# Nanobody design against the antirestriction protein ArdA from Trinickia soli

Target sequence: MNTYCACPYNLDAVGFCFGTFDEYLQRAAACADSFGNVVEEFEIQFIDGDAADAQLFAAFGVDQAGLSAWFDRVEDLRSEVKAAAFYLASRCGQTVGDAIDNAEDVIIRKGELADAAAEQFDDFYSDLPRGVRMYVDIEAYARDCRLSGDLDEFEFAGQAYTVLNANEC

Starting nanobody, numbered sequentially along the chain: QVQLQESGGGLVQPGGSLRLSCAASGSRSYIAEMGWYRQVPGKERELVATITYDGRETFADSARGRFTISRGNAKNTVYLQMNNLKPEDTAVYYCWSKRGLRKGSGTWGQGTQVTVSS

Predicted structure:
């Protein structure tokens, strides 16, 4: 599905495209310069494919050294887990390795912060009498959650997400 | 900031049951994973069971089949139902939570004693 290219830093050698890590290994082993020396150093580029993978690949700065981990640990993740890893790397400043390791700890929800805040309020303040609850300004509560960093909304691959445990960055 | 308070420990005869409860306080953020570890004096703490916010459960082999874990969405609570208790289940049981989005960010409760004895 995704198309990548390996571009030799050696200008005397011709690059190649690949879709799987096995294909990369095979073609890299066959890549040689005009003197017959095997080319060992490549710049890796994401050329075409899934938009979420393109965005995450770029955010992770995937290079030759990271290519094995990309195919082994990242490419097959569920879309929500990819969004969480993107959030940790791009918004929380975690290293790529840490973002992958910690992605499943992110409590993430599709949709906007305001809806998440309303649900959170009812979870955490369920003991309020109904006569008091009806006067609560939920919009103000949502703004407070955003300002405090309890909730954090981001976009990934055209989809809005809200992190429900954002203060733990 | 997050404080964990355990309850439900005590003395029980072999074959009996106990239900442990733990509540988190001090934060209005959801907790990604909560659970229980136990410790026998002179040994390292060992996993008993954990449960994630979305309900994924993990059990130690010694607990699988005899213990169940659940959590309450409100107030970040976690429960351990322990059935068919054996003397080797005797330990201090600690509530644990994974608060941070970084490795090693867990928080521990003070522990509750479970003693299984005739």
């Amino acid at each position: 599905m995704n198309t990548y290219c390996a571009c030799p830093y050696n200008l005397d050698a011709v690059g190649f495209c690949f879709g799987t890590f096995d294909e990369y290994l095979q073609r890299a082993a066959a890549c040689a310069d005009s003197f017959g020396n095997v080319v060992e150093e490549f710049e890796i580029q994401f050329i075409d494919g899934d938009a979420a993978d393109a965005q995450l690949f770029a955010a992770f700065g995937v290079d030759q050294a990271g290519l094995s981990a990309w195919f082994d640990r990242v490419e097959d993740l569920r879309s929500e887990v990819k969004a969480a890893a993107f959030y940790l790397a791009s918004r929380c400043g975690q290293t790529v390795g840490d973002a992958i390791d910690n992605a499943e700890d992110v409590i993430i929800r599709k949709g906007e912060l305001a809806d998440a805040a309303a649900e959170q309020f009812d979870d955490f303040y369920s003991d309020l009498p109904r006569g008091v609850r009806m006067y609560v300004d939920i919009e103000a509560y949502a703004r407070d959650c955003r300002l405090s960093g309890d909730l954090d909304e981001f976009e990934f691959a055209g989809q809005a997400y809200t992190v429900l445990n954002a203060n733990e960055c | 900031q997050v404080q964990l308070q355990e309850s439900g420990g005590g003395l029980v005869q072999p074959g009996g049951s106990l239900r442990l409860s733990c509540a988190a306080s001090g934060s209005r953020s959801y907790i990604a994973e909560m659970g229980w570890y136990r410790q026998v004096p002179g040994k390292e703490r060992e996993l008993v069971a954990t449960i994630t916010y979305d309900g994924r459960e993990t059990f130690a082999d010694s607990a699988r089949g005899r213990f169940t874990i659940s959590r309450g969405n409100a107030k970040n609570t976690v429960y351990l139902q322990m059935n068919n208790l054996k003397p080797e289940d005797t330990a201090v049981y600690y509530c644990w939570s994974k608060r941070g989005l970084r490795k090693g960010s867990g928080t521990w409760g003070q522990g509750t004693q479970v003693t299984v004895s005739s």

All structures and effects on binding are computed estimates, and none has been tested experimentally.

## 1. R28L

R28L left predicted binding about level with the starting design and was not kept. In CDR1, arginine had formed salt bridges with target D144 and D150 and a hydrogen bond to S148. Leucine gave these up and rested against target F124 and Y125, suggesting that the charge pairs were dispensable.

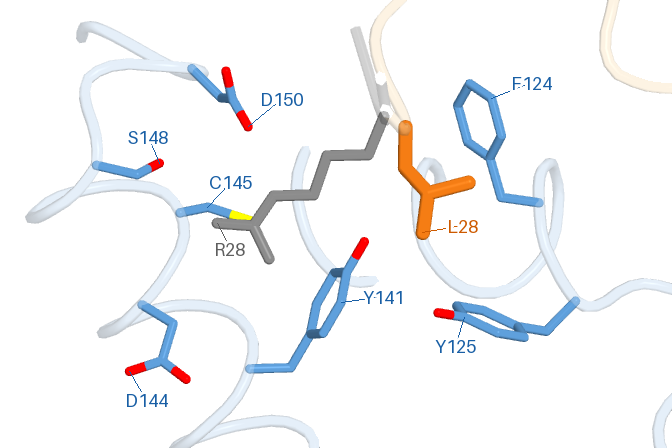
R28L near target F124, Y125, D144 and D150, with the old side chain gray, the new one orange and target residues blue. Each close-up shows one of several predicted models, with close polar atoms joined by dashes; the text counts only contacts that most of the models share.

## 2. Y30N

The Y30N variant was predicted to bind less tightly than the starting design. The CDR1 tyrosine had lain against target Q120, D123, F124 and L164 while hydrogen-bonding to D123. Asparagine bonded to Q120 and the L164 backbone but lost D123 and F124, probably being too small to fill the site.

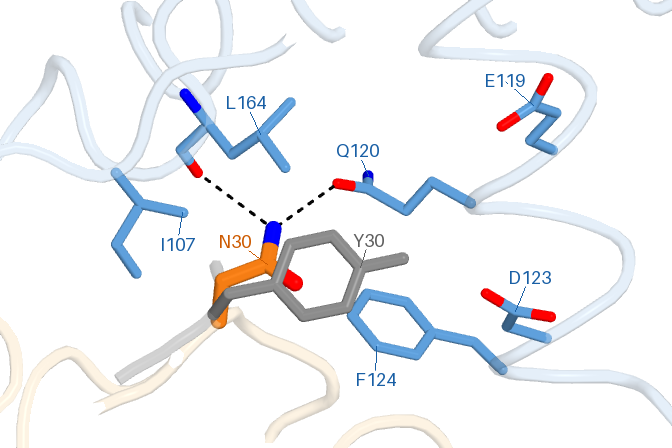
Y30N near target Q120, D123, F124 and L164.

## 3. L101I

Modeled binding improved after L101I, and this variant became the working design. At this CDR3 position, isoleucine kept leucine's packing with target L88 and C169 and its backbone bond to E168, but traded Q94, D105 and V106 for N102. Elsewhere, binder D54 paired with target R78, and binder S29 and R102 bonded to the backbones of target L164 and E168. The branched side chain may have seated the loop better, though its own contacts did not explain the gain.

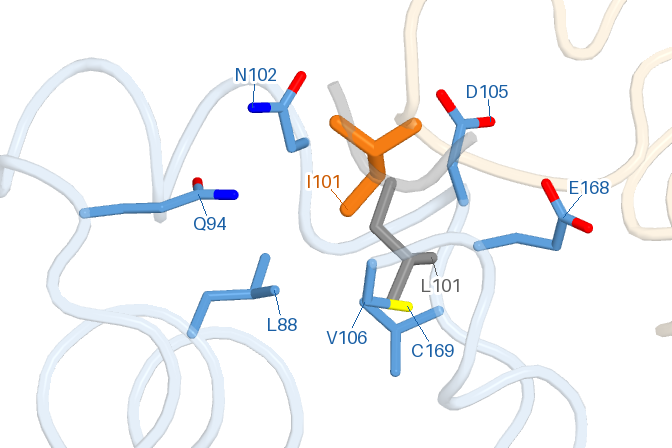
L101I near target L88, N102, E168 and C169.

## 4. G104S

G104S brought no appreciable predicted change from the working design and was dropped. Neither glycine nor serine at this CDR3 position made lasting contact with the target.

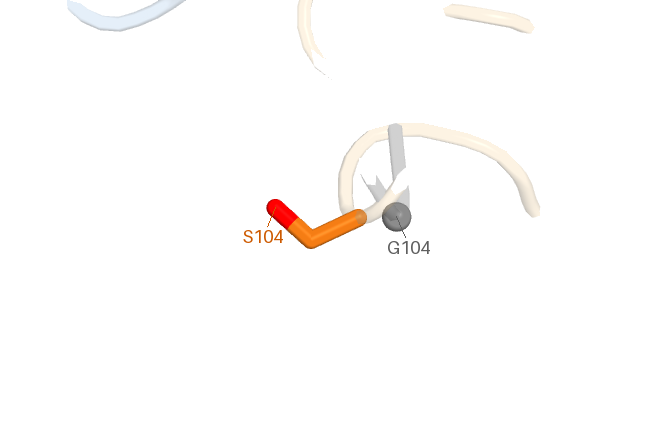
G104S, with no target residue close enough to draw.

## 5. E57T

The E57T variant was computed to bind about as tightly as the working design and was set aside. This CDR2 position had no stable target contact before or after, so its charge apparently mattered little.

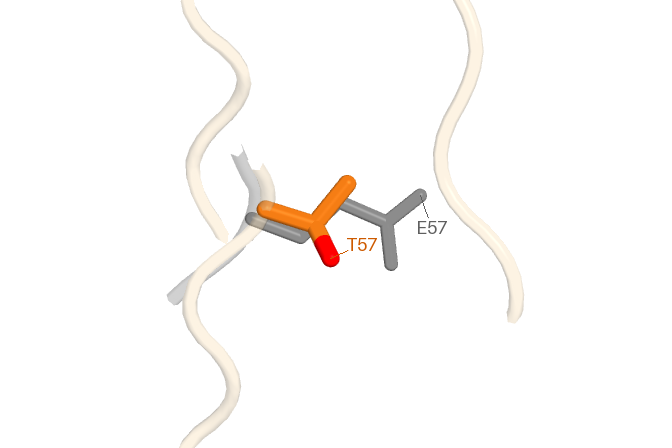
E57T, with no target residue within drawing range.

## 6. I31L/R99K

Predicted binding after I31L/R99K was on par with the working design, which stayed in place. Either side chain at CDR1 position 31 only grazed target I107. In CDR3, lysine preserved both arginine's salt bridge with target E168 and the backbone bond to N165.

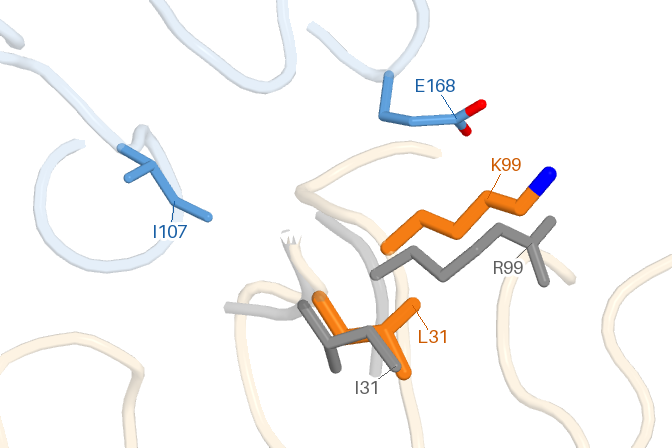
I31L/R99K near target I107 and E168.

## 7. R56Y

R56Y made little predicted difference and was not kept. The CDR2 arginine's salt bridge with target E104 disappeared, and tyrosine found no lasting partner. Binder D54 also lost its pairing with target R78, so these bridges seemed to contribute little.

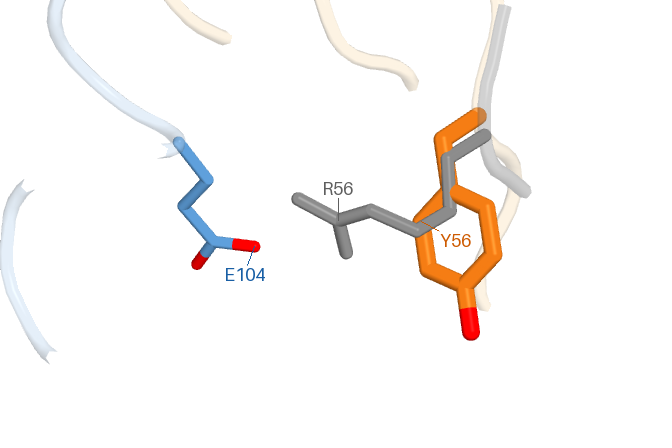
R56Y near target E104.

## 8. Y30M

The Y30M variant was predicted to bind far less tightly than the working design. Methionine made only a backbone bond with target L164, losing the ring's packing and the hydrogen bond to D123. Binder A32 also left target I107. A flexible hydrophobic chain apparently could not replace a flat ring with a polar tip.

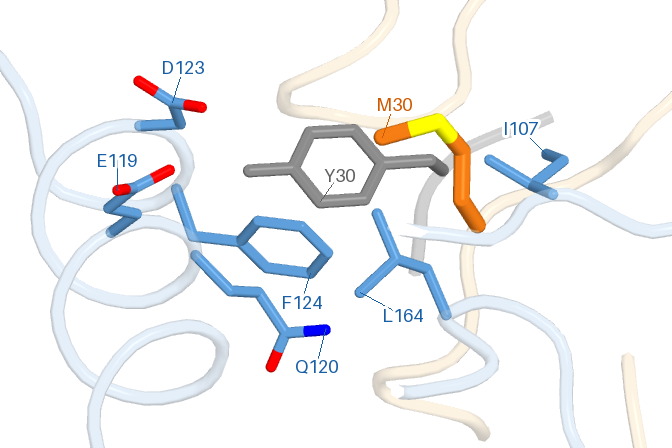
Y30M near target Q120, D123, F124 and L164.

## 9. Y30E/R56Y

Modeled binding after Y30E/R56Y was far worse than that of the working design. Glutamate held on to target L164 alone, and binder Y56 again made no stable contact. Since R56Y had been neutral by itself, Y30E was the likely cause: it removed the ring and brought negative charge to an acidic region around target D123.

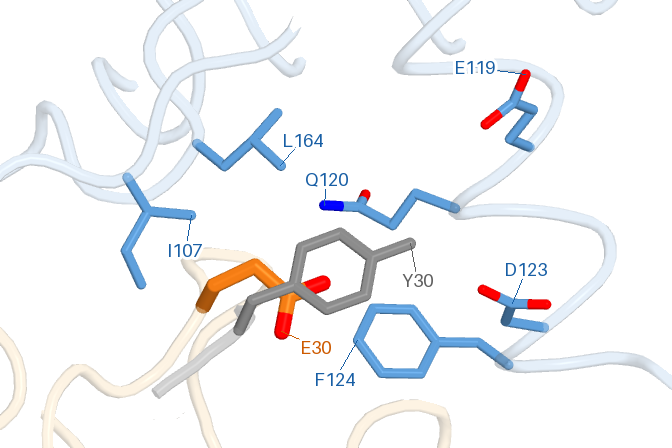
Y30E near target E119, D123, F124 and L164.

## 10. S29R/Y30F

S29R/Y30F was a large predicted regression from the working design. Binder S29 had bonded to the backbone of target L164, and Y30 to D123, but the variant could not be placed reliably. Either the bulky arginine or the missing tyrosine hydroxyl could have been responsible.

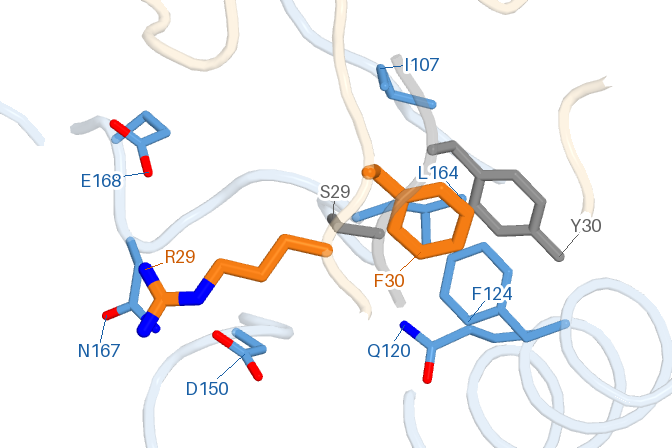
S29R/Y30F near target Q120, F124 and L164.

## 11. I31L/E33S/E57T/R99K

The I31L/E33S/E57T/R99K variant was predicted to bind more tightly and became the working design. In CDR1, E33 had sat near target D105, another negative charge, whereas serine merely brushed it. Binder L31 still grazed target I107, T57 stayed clear, and K99 touched target E168 without the salt bridge. Binder R28 gained a bond to the target F124 backbone.

The other three swaps had been neutral earlier, making relief of repulsion at position 33 a plausible explanation, although E33S was never tested alone.

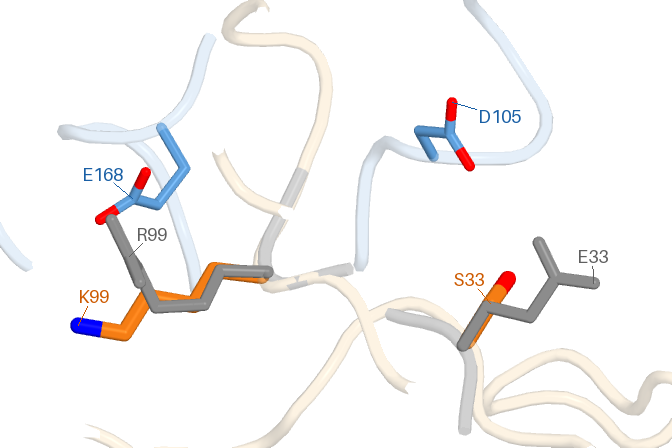
E33S and R99K near target D105 and E168.

## 12. L31P/D54G/K98R/I101P

Computed binding after L31P/D54G/K98R/I101P fell far below that of the working design. The binder shifted on the target: P101 left the L88, N102 and C169 patch for a backbone bond to Y125, and R98 in CDR3 paired with E168 instead of D105. Binder G54 exchanged the salt bridge with target R78 for a backbone bond to D105, while P31 still skimmed I107. Two prolines and a glycine may have reshaped the loops, but no single swap could be blamed.

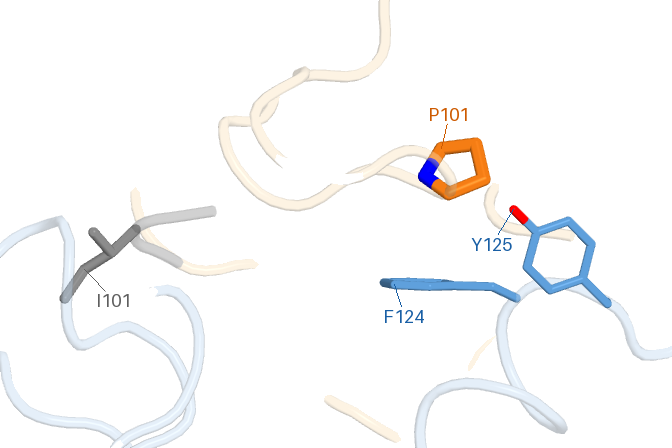
I101P near target F124 and Y125, with the old binder superimposed on the new pose.

## 13. D54L/R56H

D54L/R56H was a predicted improvement and became the working design. In CDR2, leucine replaced the salt bridge to target R78 with a backbone bond and packed against I108 on a target strand. Histidine lay against target E104, removing an arginine that by then sat near the like-charged R78. Binder Y53 gained a hydrogen bond to target R109, and Y30 reached I107. Added packing and reduced repulsion may both have helped.

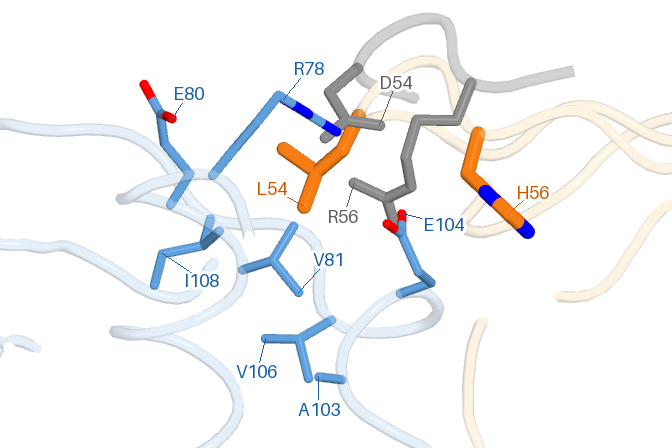
D54L/R56H near target R78, E104 and I108.

## 14. Y53F/K98E

The Y53F/K98E variant was predicted to bind far less tightly than the working design. Phenylalanine in CDR2 stayed against target I107 but lacked the hydroxyl that had bonded to R109. Glutamate at binder position 98 lost the salt bridge with target D105, which it would tend to repel. Binder Y30 and A32 also lost target I107. The two swaps' effects could not be separated.

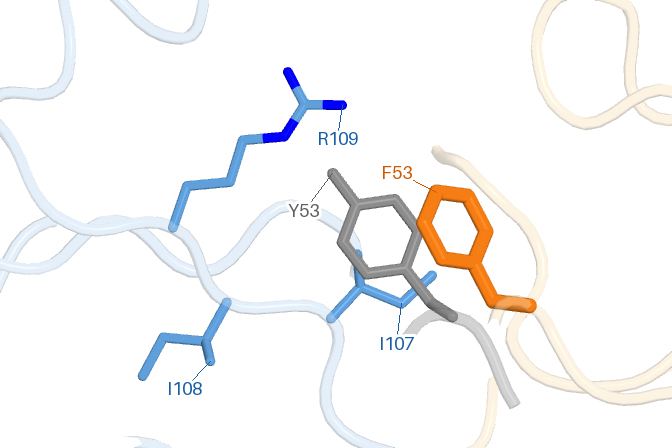
Y53F near target I107, I108 and R109.

## 15. L31I/H56R/I101P/G104P

Modeled binding after L31I/H56R/I101P/G104P was worse than that of the working design. Proline at 101, lacking an amide hydrogen, lost the backbone bond to target E168; it also left L88 while touching N102, D105 and C169. Binder R56 regained its salt bridge with target E104, but Y53 lost its bond to R109. Binder I31 remained marginal and P104 out of contact. A weakened CDR3 anchor was one possible cause.

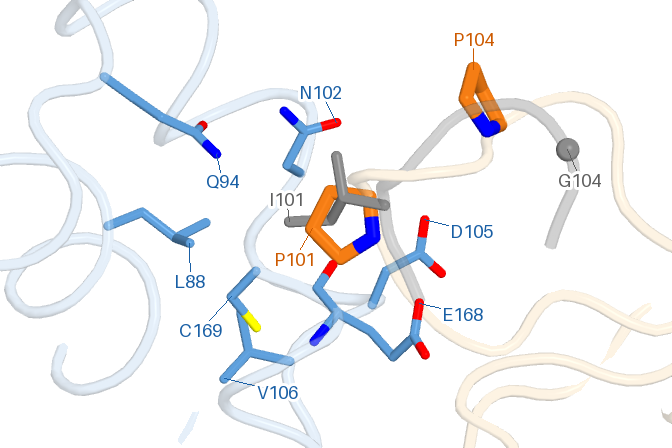
I101P and G104P near target L88, N102, E168 and C169.

## 16. S27L/R28M/S29I/K99H

S27L/R28M/S29I/K99H was a steep predicted regression from the working design, with no dependable model of the complex. The two CDR1 serines had lightly touched target F124, binder R28 had bonded to its backbone, and K99 had engaged target N165 and E168. Three consecutive hydrophobic swaps may have disturbed CDR1, though K99H could also have contributed.

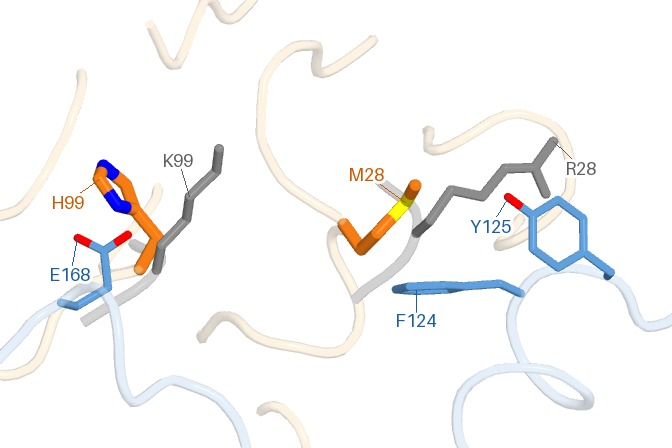
R28M and K99H near target F124, Y125 and E168.

## 17. S33P

The S33P variant was computed to bind far less tightly than the working design and gave no trustworthy binding geometry. Serine had scarcely contacted target D105, so lost contacts did not explain the drop. Proline more likely distorted the backbone at the end of CDR1.

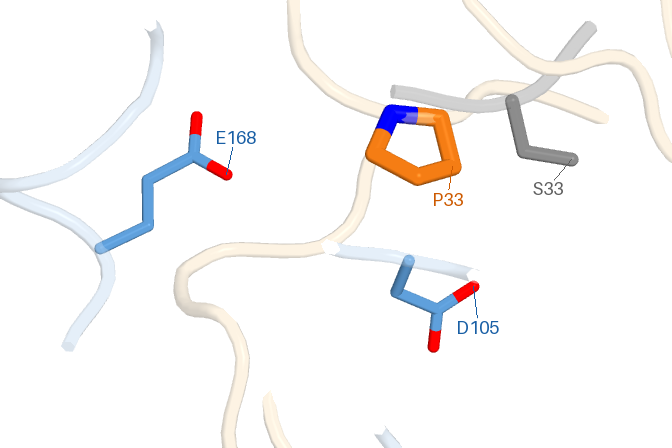
S33P near target D105 and E168.

## 18. R102Y

Predicted binding after R102Y was on par with the working design, and the swap was not kept. The CDR3 arginine had bonded to the backbones of target N167 and E168. Tyrosine still lay against E168 and bonded to the C169 backbone instead, apparently an even exchange.

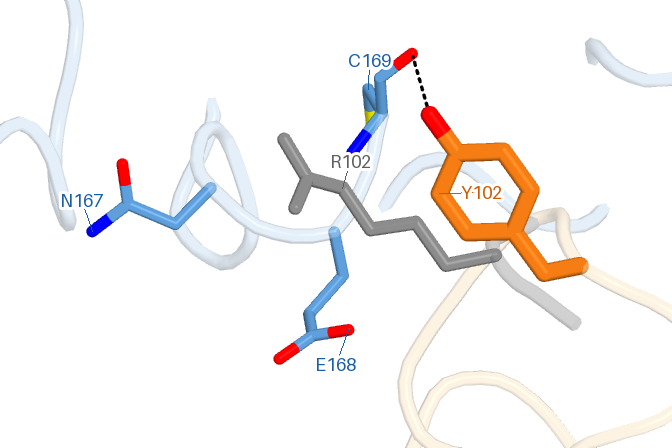
R102Y near target N167, E168 and C169.

## The best design and what the target favors

Variant 13 was the best overall, carrying I31L/E33S/D54L/R56H/E57T/R99K/L101I. It was predicted to bind far better than the start, with a confidently modeled interface.

Final sequence: QVQLQESGGGLVQPGGSLRLSCAASGSRSYLASMGWYRQVPGKERELVATITYLGHTTFADSARGRFTISRGNAKNTVYLQMNNLKPEDTAVYYCWSKKGIRKGSGTWGQGTQVTVSS

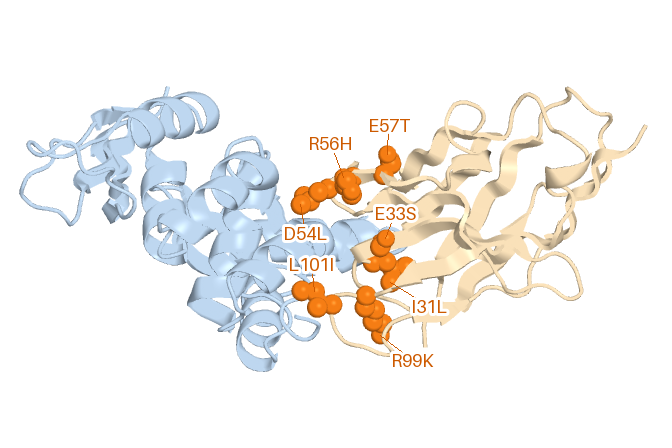
The whole final complex, with the target pale blue, the binder pale orange and side chains that differ from the start shown as orange spheres.

The predictions most clearly favored tyrosine at binder position 30, with its ring against target I107, Q120, F124 and L164 and a hydrogen bond to D123. At binder position 101 they favored isoleucine, packed against target L88, N102 and C169 and bonded through its backbone to E168.

Evidence from combined swaps supported a small neutral residue at binder position 33 and lysine at 98, both beside target D105. In CDR2, it supported tyrosine at 53 for target I107 and R109, leucine at 54 for I108, and histidine at 56 for E104. Binder positions 28, 57, 102 and 104 tolerated the single swaps tried, and salt bridges from 28 and 56 appeared expendable.

The predictions argued against replacing binder Y30, placing acidic side chains near target D105 or D123, and introducing proline at binder position 33 or, less conclusively, 101.